Substitutions in a minibinder against a PilZ domain-containing protein

The target is a PilZ domain-containing protein from Hyphomicrobiales, represented by the sequence: MWTETDTDNRLIQRRRTLRGARIVFNGGRSTINATVRNLSAKGAKLEVSSVVGIPDTFDLLVDGTARQPCRVAWRTLKELGVEFRSEH

The starting minibinder has the sequence: MKELLKRMIRTTQRLQDINAALYEIYRTRSRRNGTFSPKIAHLFWEIDDTYDSMLEALKALLAQQ

Modelled complex:
């Protein structure tokens, strides 16, 4: 059931505000700064200075939120599309 | 004019929801089968972004009416 409303409200609100984030991997020992371009329940589009060295799985820390486990769905030179993964 | 903008917004939202549902089916099946393509996934995400941009523009026009 994916189309349960017909108003101008969406099931998942997208935020277009650029927000700071950190990509955390290597057991928490490595961090890379990122900017969140889009954030939704499906995942996020992230901007980074370079995708080189970023693993396919990591934790994402968006300012003021809990750590989110992620998996990379696609990458370009400076962008990542990530899927959020539930741990519960 | 207002009515046509409202209709376009609703139709665009429906298309975006359909695209999201198609992507979930694709993602689930392709990851299960080991055939997941980052290139195809990126296309679905670009389509979703395009619908967001359309909705932003349409809602801005409606607010001016």
């Amino acid at each position: 059931m994916w189309t349960e409303t017909d108003t101008d409200n969406r099931l998942i609100q997208r935020r277009r505000t650029l927000r700071g984030a950190r990509i955390v991997f290597n057991g928490g020992r490595s961090t890379i700064n990122a900017t969140v371009r889009n954030l939704s329940a499906k995942g996020a589009k992230l901007e980074v200075s370079s995708v080189v060295g970023i693993p396919d799985t990591f934790d994402l820390l968006v300012d003021g939120t809990a750590r989110q486990p992620c998996r990379v769905a696609w990458r370009t030179l400076k962008e990542l599309g990530v899927e959020f993964r539930s741990e519960h | 004019m207002k009515e046509l903008l409202k209709r376009m917004i609703r139709t665009t939202q429906r298309l975006q929801d359909i695209n999201a549902a198609l992507y979930e089916i694709y993602r689930t099946r392709s990851r299960r089968n080991g055939t997941f393509s980052p290139k195809i996934a990126h296309l679905f995400w670009e389509i979703d972004d395009t619908y967001d941009s359309m909705l932003e523009a349409l809602k801005a026009l409606l607010a001016q009416q």

All structures and effects on binding described here are computed predictions rather than measurements.

The first variant, p.Arg14Lys + p.Arg27Leu + p.Asp48Gly, is expected to weaken binding greatly relative to the starting design, and it cannot be placed reliably on the target. Binder Arg14 has no steady contact to lose, but Arg27 lies against target Glu83, and binder Asp48 forms salt bridges with target Arg14 and Lys42. Glycine removes that negative charge and may also loosen the second helix.

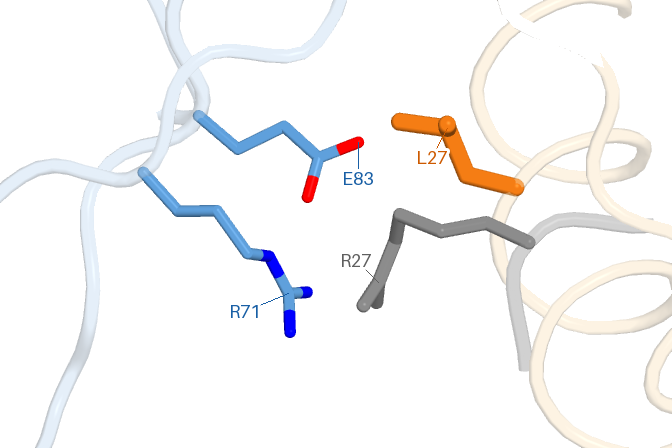
The p.Arg27Leu site with target Arg71 and Glu83, showing the old side chain in gray, the new one in orange and target residues in blue. In every panel, a dashed line is a polar contact in that particular model; only those that persist from model to model count as bonds in the text.

If p.Gln13Arg + p.Phe36Leu + p.Trp45Ser were introduced, binding would probably be severely compromised. No dependable complex is predicted. In the starting binder, Gln13 touches target Arg10, Phe36 rests on target Ala73, and Trp45 covers target Lys42, Ala44, Trp74, Gly81 and Val82. Serine is too small and polar to cover this largely nonpolar patch, which plausibly contributes to the loss.

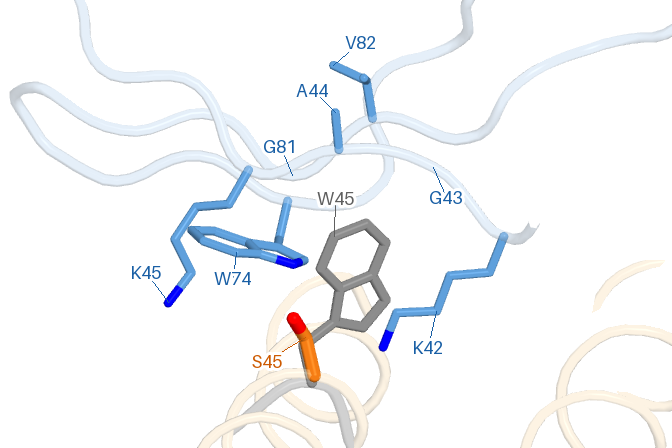
The p.Trp45Ser site, laid onto the earlier pose, with target residues including Ala44, Trp74, Gly81 and Val82.

The variant p.Asp17Trp + p.Ala21Met + p.Arg31Ile is annotated as probably a much worse binder, and its position on the target is uncertain. Binder Ala21 has no regular partner, whereas Asp17 and Arg31 pair with target Arg10 and Glu83, respectively. Hydrophobic replacements can sustain neither salt bridge.

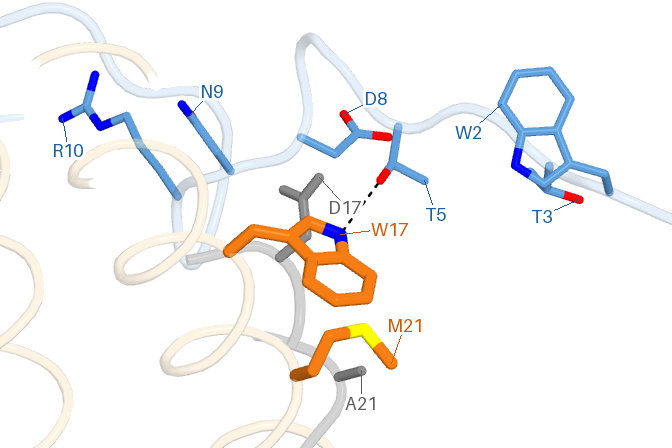
The p.Asp17Trp and p.Ala21Met sites with target residues including Trp2, Asp8, Asn9 and Arg10.

Per the model, p.Ile18His + p.His42Ile probably impairs recognition of the target, leaving no well-defined bound arrangement. Binder His42 lies against target Trp74, and branched isoleucine may suit that flat ring less well. Binder Ile18 makes no steady contact, so any effect there is presumably indirect.

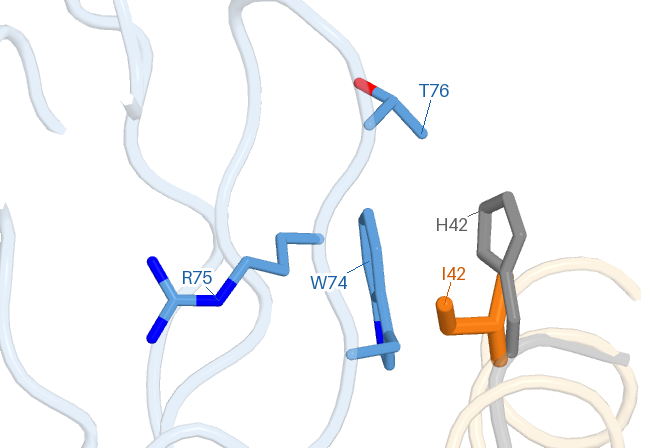
The p.His42Ile site, laid onto the earlier pose, with target Trp74, Arg75 and Thr76.

When p.Arg27Ser + p.His42Arg + p.Asp52Ser is evaluated for its effect on binding, the prediction is favorable. Binder Ser27 hydrogen-bonds to target Glu83 and removes a positive charge beside target Arg71, which may relieve repulsion. Binder Arg42 keeps the contact with target Trp74, while Ser52 gives up only a marginal approach to target Arg14 and Arg16. Elsewhere, binder Asp17 gains a salt bridge to target Arg14, and Trp45 trades packing against target Ala44 for a hydrogen bond to its backbone. This variant becomes the parent sequence, on which further substitutions are made and against which they are compared.

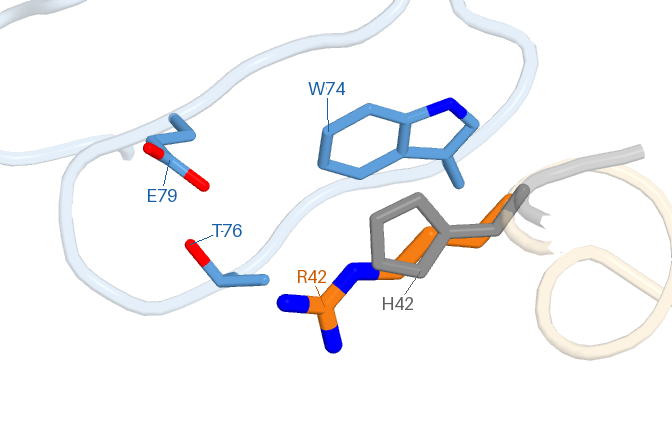
The p.His42Arg site with target Trp74, Thr76 and Glu79.

Carrying p.Gln16Ala + p.Asp17Ile + p.Glu56Asp, the binder forms a predicted interaction far weaker than that of the parent sequence, with no reliable placement. Alanine shortens the side chain that meets target Arg14, and isoleucine cannot keep the salt bridges from binder Asp17 to target Arg10 and Arg14. Binder Glu56 only grazes target Arg16 in the parent sequence.

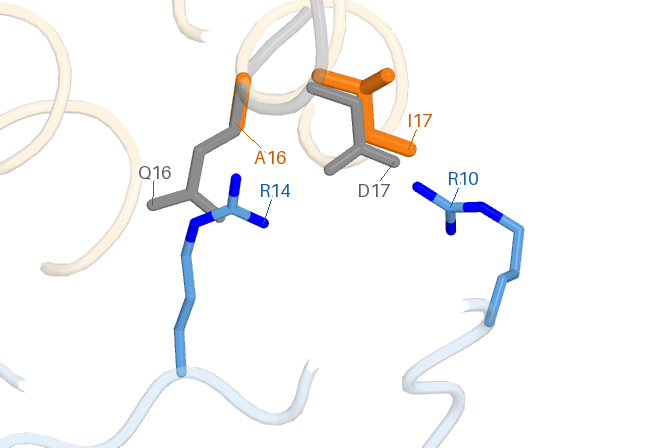
The p.Asp17Ile and p.Gln16Ala sites, laid onto the earlier pose, with target Arg10 and Arg14.

The combination p.Leu43Tyr + p.Trp45Phe + p.Asp49Glu is expected to improve binding. The binder shifts, and Phe45 sits against target Ala44, Ala73, Trp74, Gly81 and Val82 without tryptophan's hydrogen bond. Whereas binder Asp49 engages target Arg16, the longer Glu49 forms salt bridges with target Arg37 and Lys45 and lies against Asn38. Binder Asp48 and Ser52 gain hydrogen bonds to target Asn38, contacts with target Arg14 are lost, and binder position 43 remains without a steady partner. The smaller ring and longer acid may together seat the helix better on the target's strands. All three substitutions are carried forward.

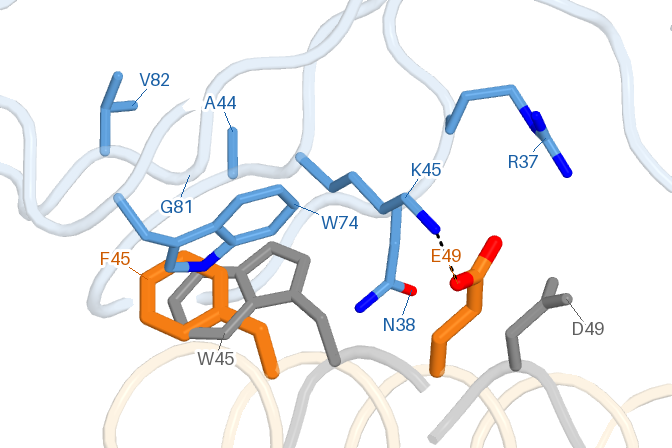
The p.Trp45Phe and p.Asp49Glu sites with target residues including Arg37, Asn38, Lys45 and Trp74.

If p.Glu49Asp + p.Ser52Asp were made, binding would probably be greatly compromised. In a shifted pose, binder Asp49 still pairs with target Lys45 but no longer with Arg37, and binder Arg42 loses a salt bridge to target Glu79. Binder Asp52 preserves the hydrogen bond to target Asn38, so the shorter reach at position 49 is the more evident explanation, although it is not tested alone.

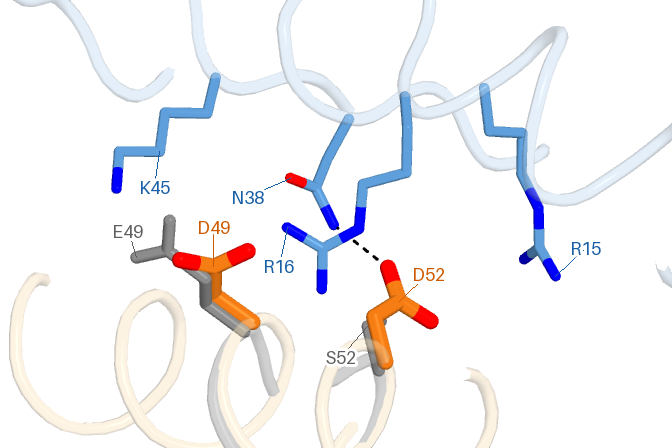
The p.Glu49Asp and p.Ser52Asp sites, with the old binder laid onto the new pose, beside target Arg15, Arg16, Asn38 and Lys45.

The annotation for p.Arg42His + p.Phe45Met + p.Asp48Gln is that it probably binds much worse, and no trustworthy complex emerges. Histidine, shorter and mostly neutral, is unlikely to keep the salt bridge to target Glu79, and flexible methionine offers no ring to the patch around target Trp74. Glutamine alters a hydrogen-bonding partner of target Asn38.

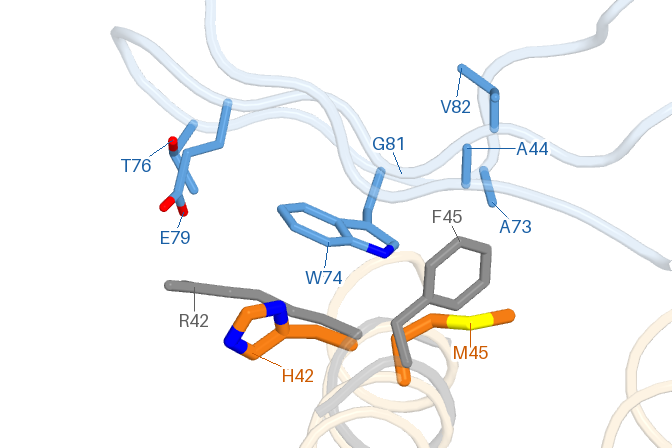
The p.Phe45Met and p.Arg42His sites, laid onto the earlier pose, with target residues including Ala73, Trp74 and Glu79.

According to the model, p.Tyr26Trp + p.Ser53Asn probably enhances recognition of the target. Neither position contacts the target steadily before or after. Binder Arg42 gains packing against target Thr76 and binder Ser27 loses its hydrogen bond to target Glu83, but these changes do not clearly explain the gain. Both substitutions join the parent sequence.

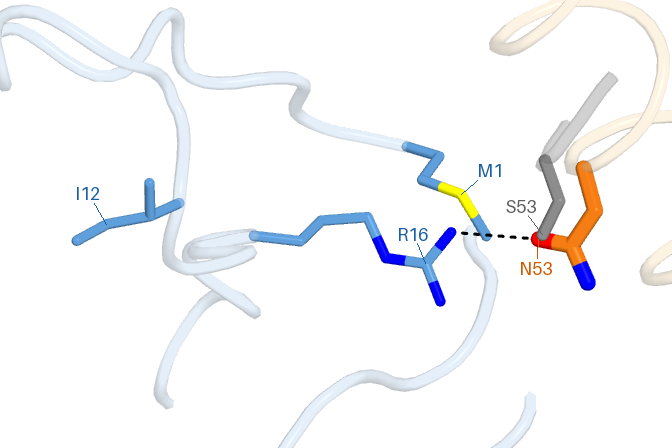
The p.Ser53Asn site with target Met1, Ile12 and Arg16.

Evaluation of p.Arg31Phe + p.Phe36Gln gives a strongly unfavorable prediction for binding. In the parent sequence, Arg31 pairs with target Glu83 and lies along target Arg71 despite their like charges, while Phe36 covers target Ala73. The binder shifts and neither replacement holds a contact, suggesting that the salt bridge, the nonpolar packing or both help to anchor it.

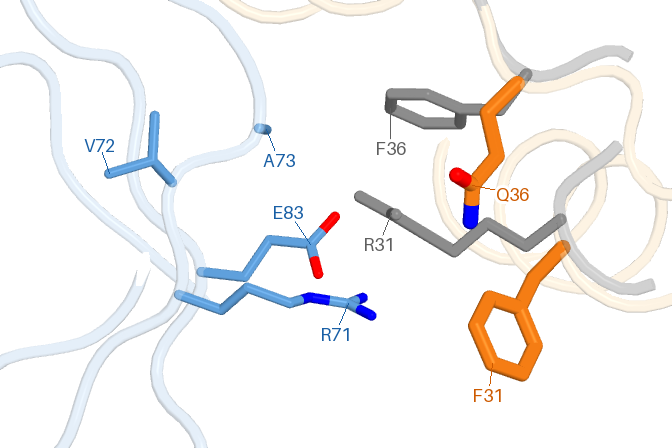
The p.Arg31Phe and p.Phe36Gln sites with target Arg71, Val72, Ala73 and Glu83.

With p.Ser27Ala + p.Phe36Leu + p.Glu49Pro, the modelled interaction is far weaker than that of the parent sequence, and its geometry is unresolved. Proline removes the charge that pairs with target Arg37 and Lys45 and probably distorts the second helix. Leucine takes the aromatic ring away from target Ala73, while binder Ser27 has only a glancing contact with target Glu83 to lose.

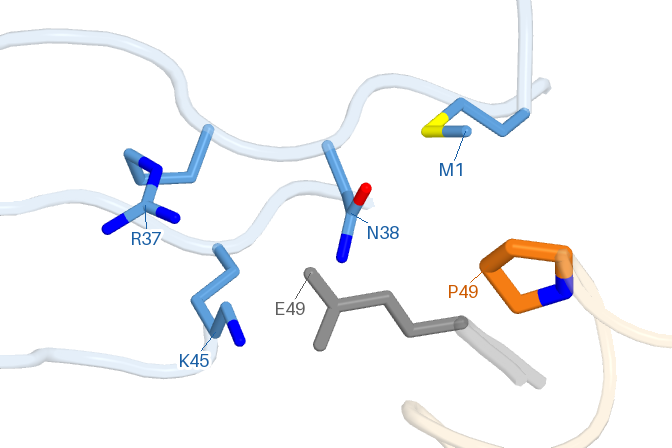
The p.Glu49Pro site with target Met1, Arg37, Asn38 and Lys45.

The variant p.Tyr23Lys + p.Asn53Met is expected to weaken binding greatly. Binder Lys23 replaces tyrosine's hydrogen bond to target Glu83 with a salt bridge, Ser27 regains its bond to the same residue, and Met53 finds no steady partner. However, binder Arg42 leaves target Thr76, and binder Glu46 loses a salt bridge to target Lys45. A new charge pair thus need not help, perhaps because flexible lysine supports the interface less well than a rigid ring.

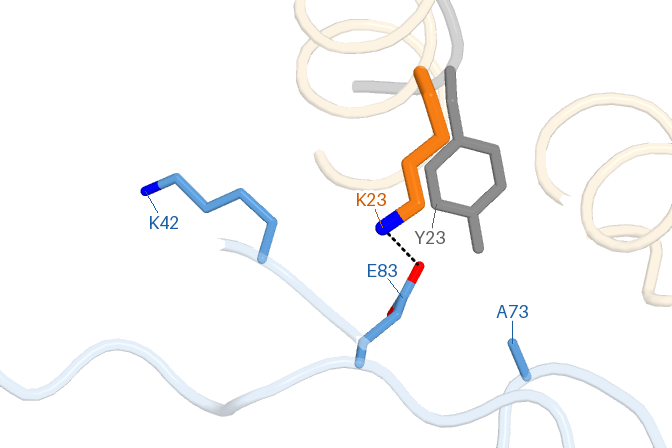
The p.Tyr23Lys site with target Lys42, Ala73 and Glu83.

Were p.Arg42Lys + p.Phe45Trp introduced, binding would probably suffer severely. Binder Lys42 still touches target Trp74 and Thr76 but lacks the salt bridge to Glu79. Binder Trp45 recovers its hydrogen bond to the backbone of target Ala44, yet the pose shifts, and target Lys45 loses its salt bridge with binder Glu46 and its packing with Glu49. The larger ring may displace these neighboring contacts.

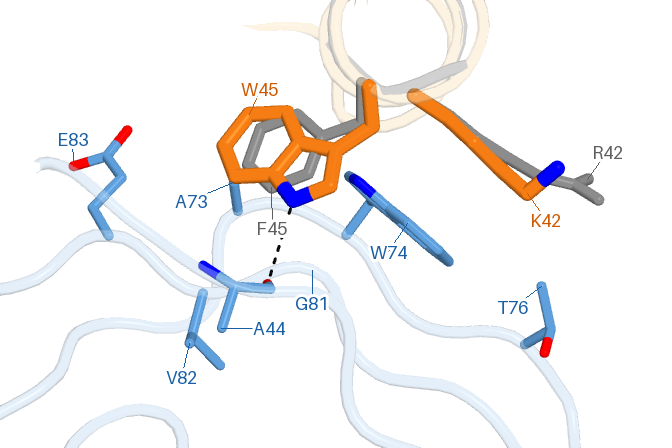
The p.Phe45Trp and p.Arg42Lys sites, with the old binder laid onto the new pose, beside target residues including Ala44, Trp74 and Thr76.

The pair p.Trp26Tyr + p.Asn53Asp is annotated as probably giving a worse binder. Again, neither position has a steady target contact. Binder Arg42 loses target Thr76 and binder Ser27 regains its hydrogen bond to target Glu83, reversing the changes that accompany Trp26 and Asn53, but the cause of the decline remains unclear.

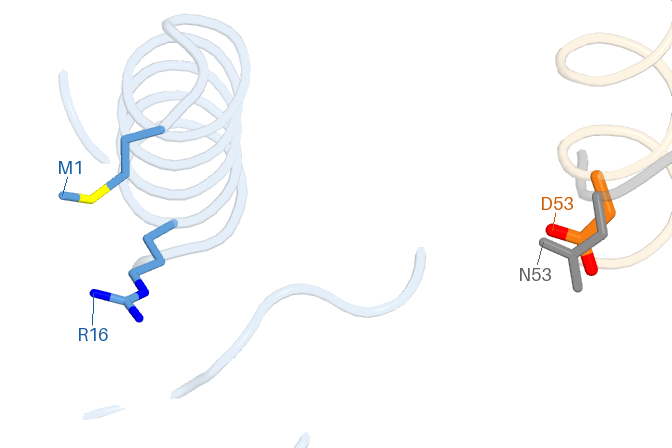
The p.Asn53Asp site with target Met1 and Arg16.

Per the model, p.Tyr23Asn + p.Phe45Tyr probably impairs recognition of the target. In a shifted pose, binder Tyr45 keeps the packing partners of phenylalanine and adds a hydrogen bond to the backbone of target Val82, whereas the short Asn23 loses contact with target Glu83. That loss may outweigh the new bond, although a cost from the added hydroxyl cannot be excluded.

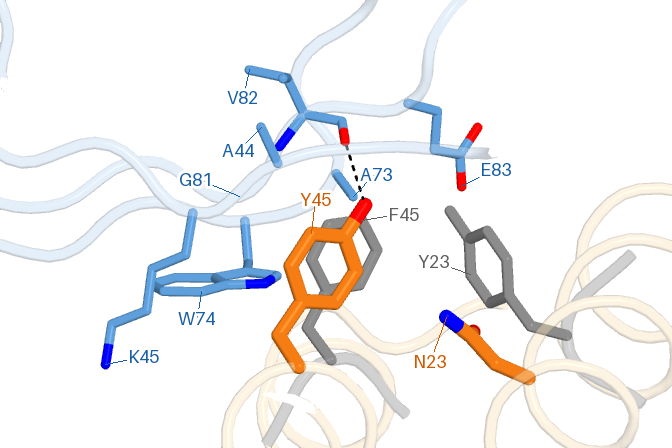
The p.Phe45Tyr and p.Tyr23Asn sites with target residues including Trp74, Val82 and Glu83.

The best design carries p.Tyr26Trp + p.Arg27Ser + p.His42Arg + p.Leu43Tyr + p.Trp45Phe + p.Asp49Glu + p.Asp52Ser + p.Ser53Asn. It is predicted to bind far better than the starting design, through a confidently modelled interface, and has the sequence: MKELLKRMIRTTQRLQDINAALYEIWSTRSRRNGTFSPKIARYFFEIDETYSNMLEALKALLAQQ

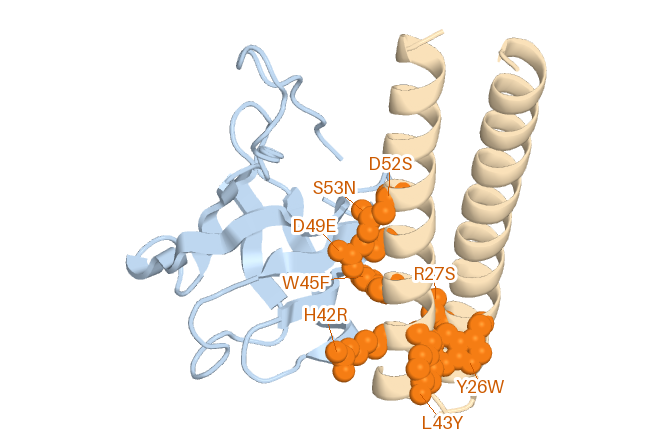
The whole final complex, with the target in pale blue, the binder in pale orange and side chains that differ from the start as orange spheres.

The predictions favor a binder that covers the nonpolar strand surface formed by target Ala44, Ala73, Trp74, Gly81 and Val82. Phenylalanine at binder position 45 occupies this patch, supported by Phe36 on target Ala73 and Pro38 on target Trp74. Around it, the preferred binder has arginine at 42 to meet target Trp74 and Glu79, glutamate at 49 to reach target Arg37 and Lys45, and short hydrogen-bonding residues, Asp48 and Ser52, for target Asn38. Binder Tyr23 and Arg31 hold target Glu83 with a small, neutral Ser27 nearby, while binder Glu24 and Glu46 pair with target Lys42 and Lys45, respectively.

The predictions disfavor losing the aromatic rings at binder positions 23, 36 and 45, returning to tryptophan at 45, shortening Glu49, replacing salt-bridging residues with hydrophobic ones, and placing glycine or proline in the second helix. Because every variant combines substitutions, each of these preferences is an inference from changes made together.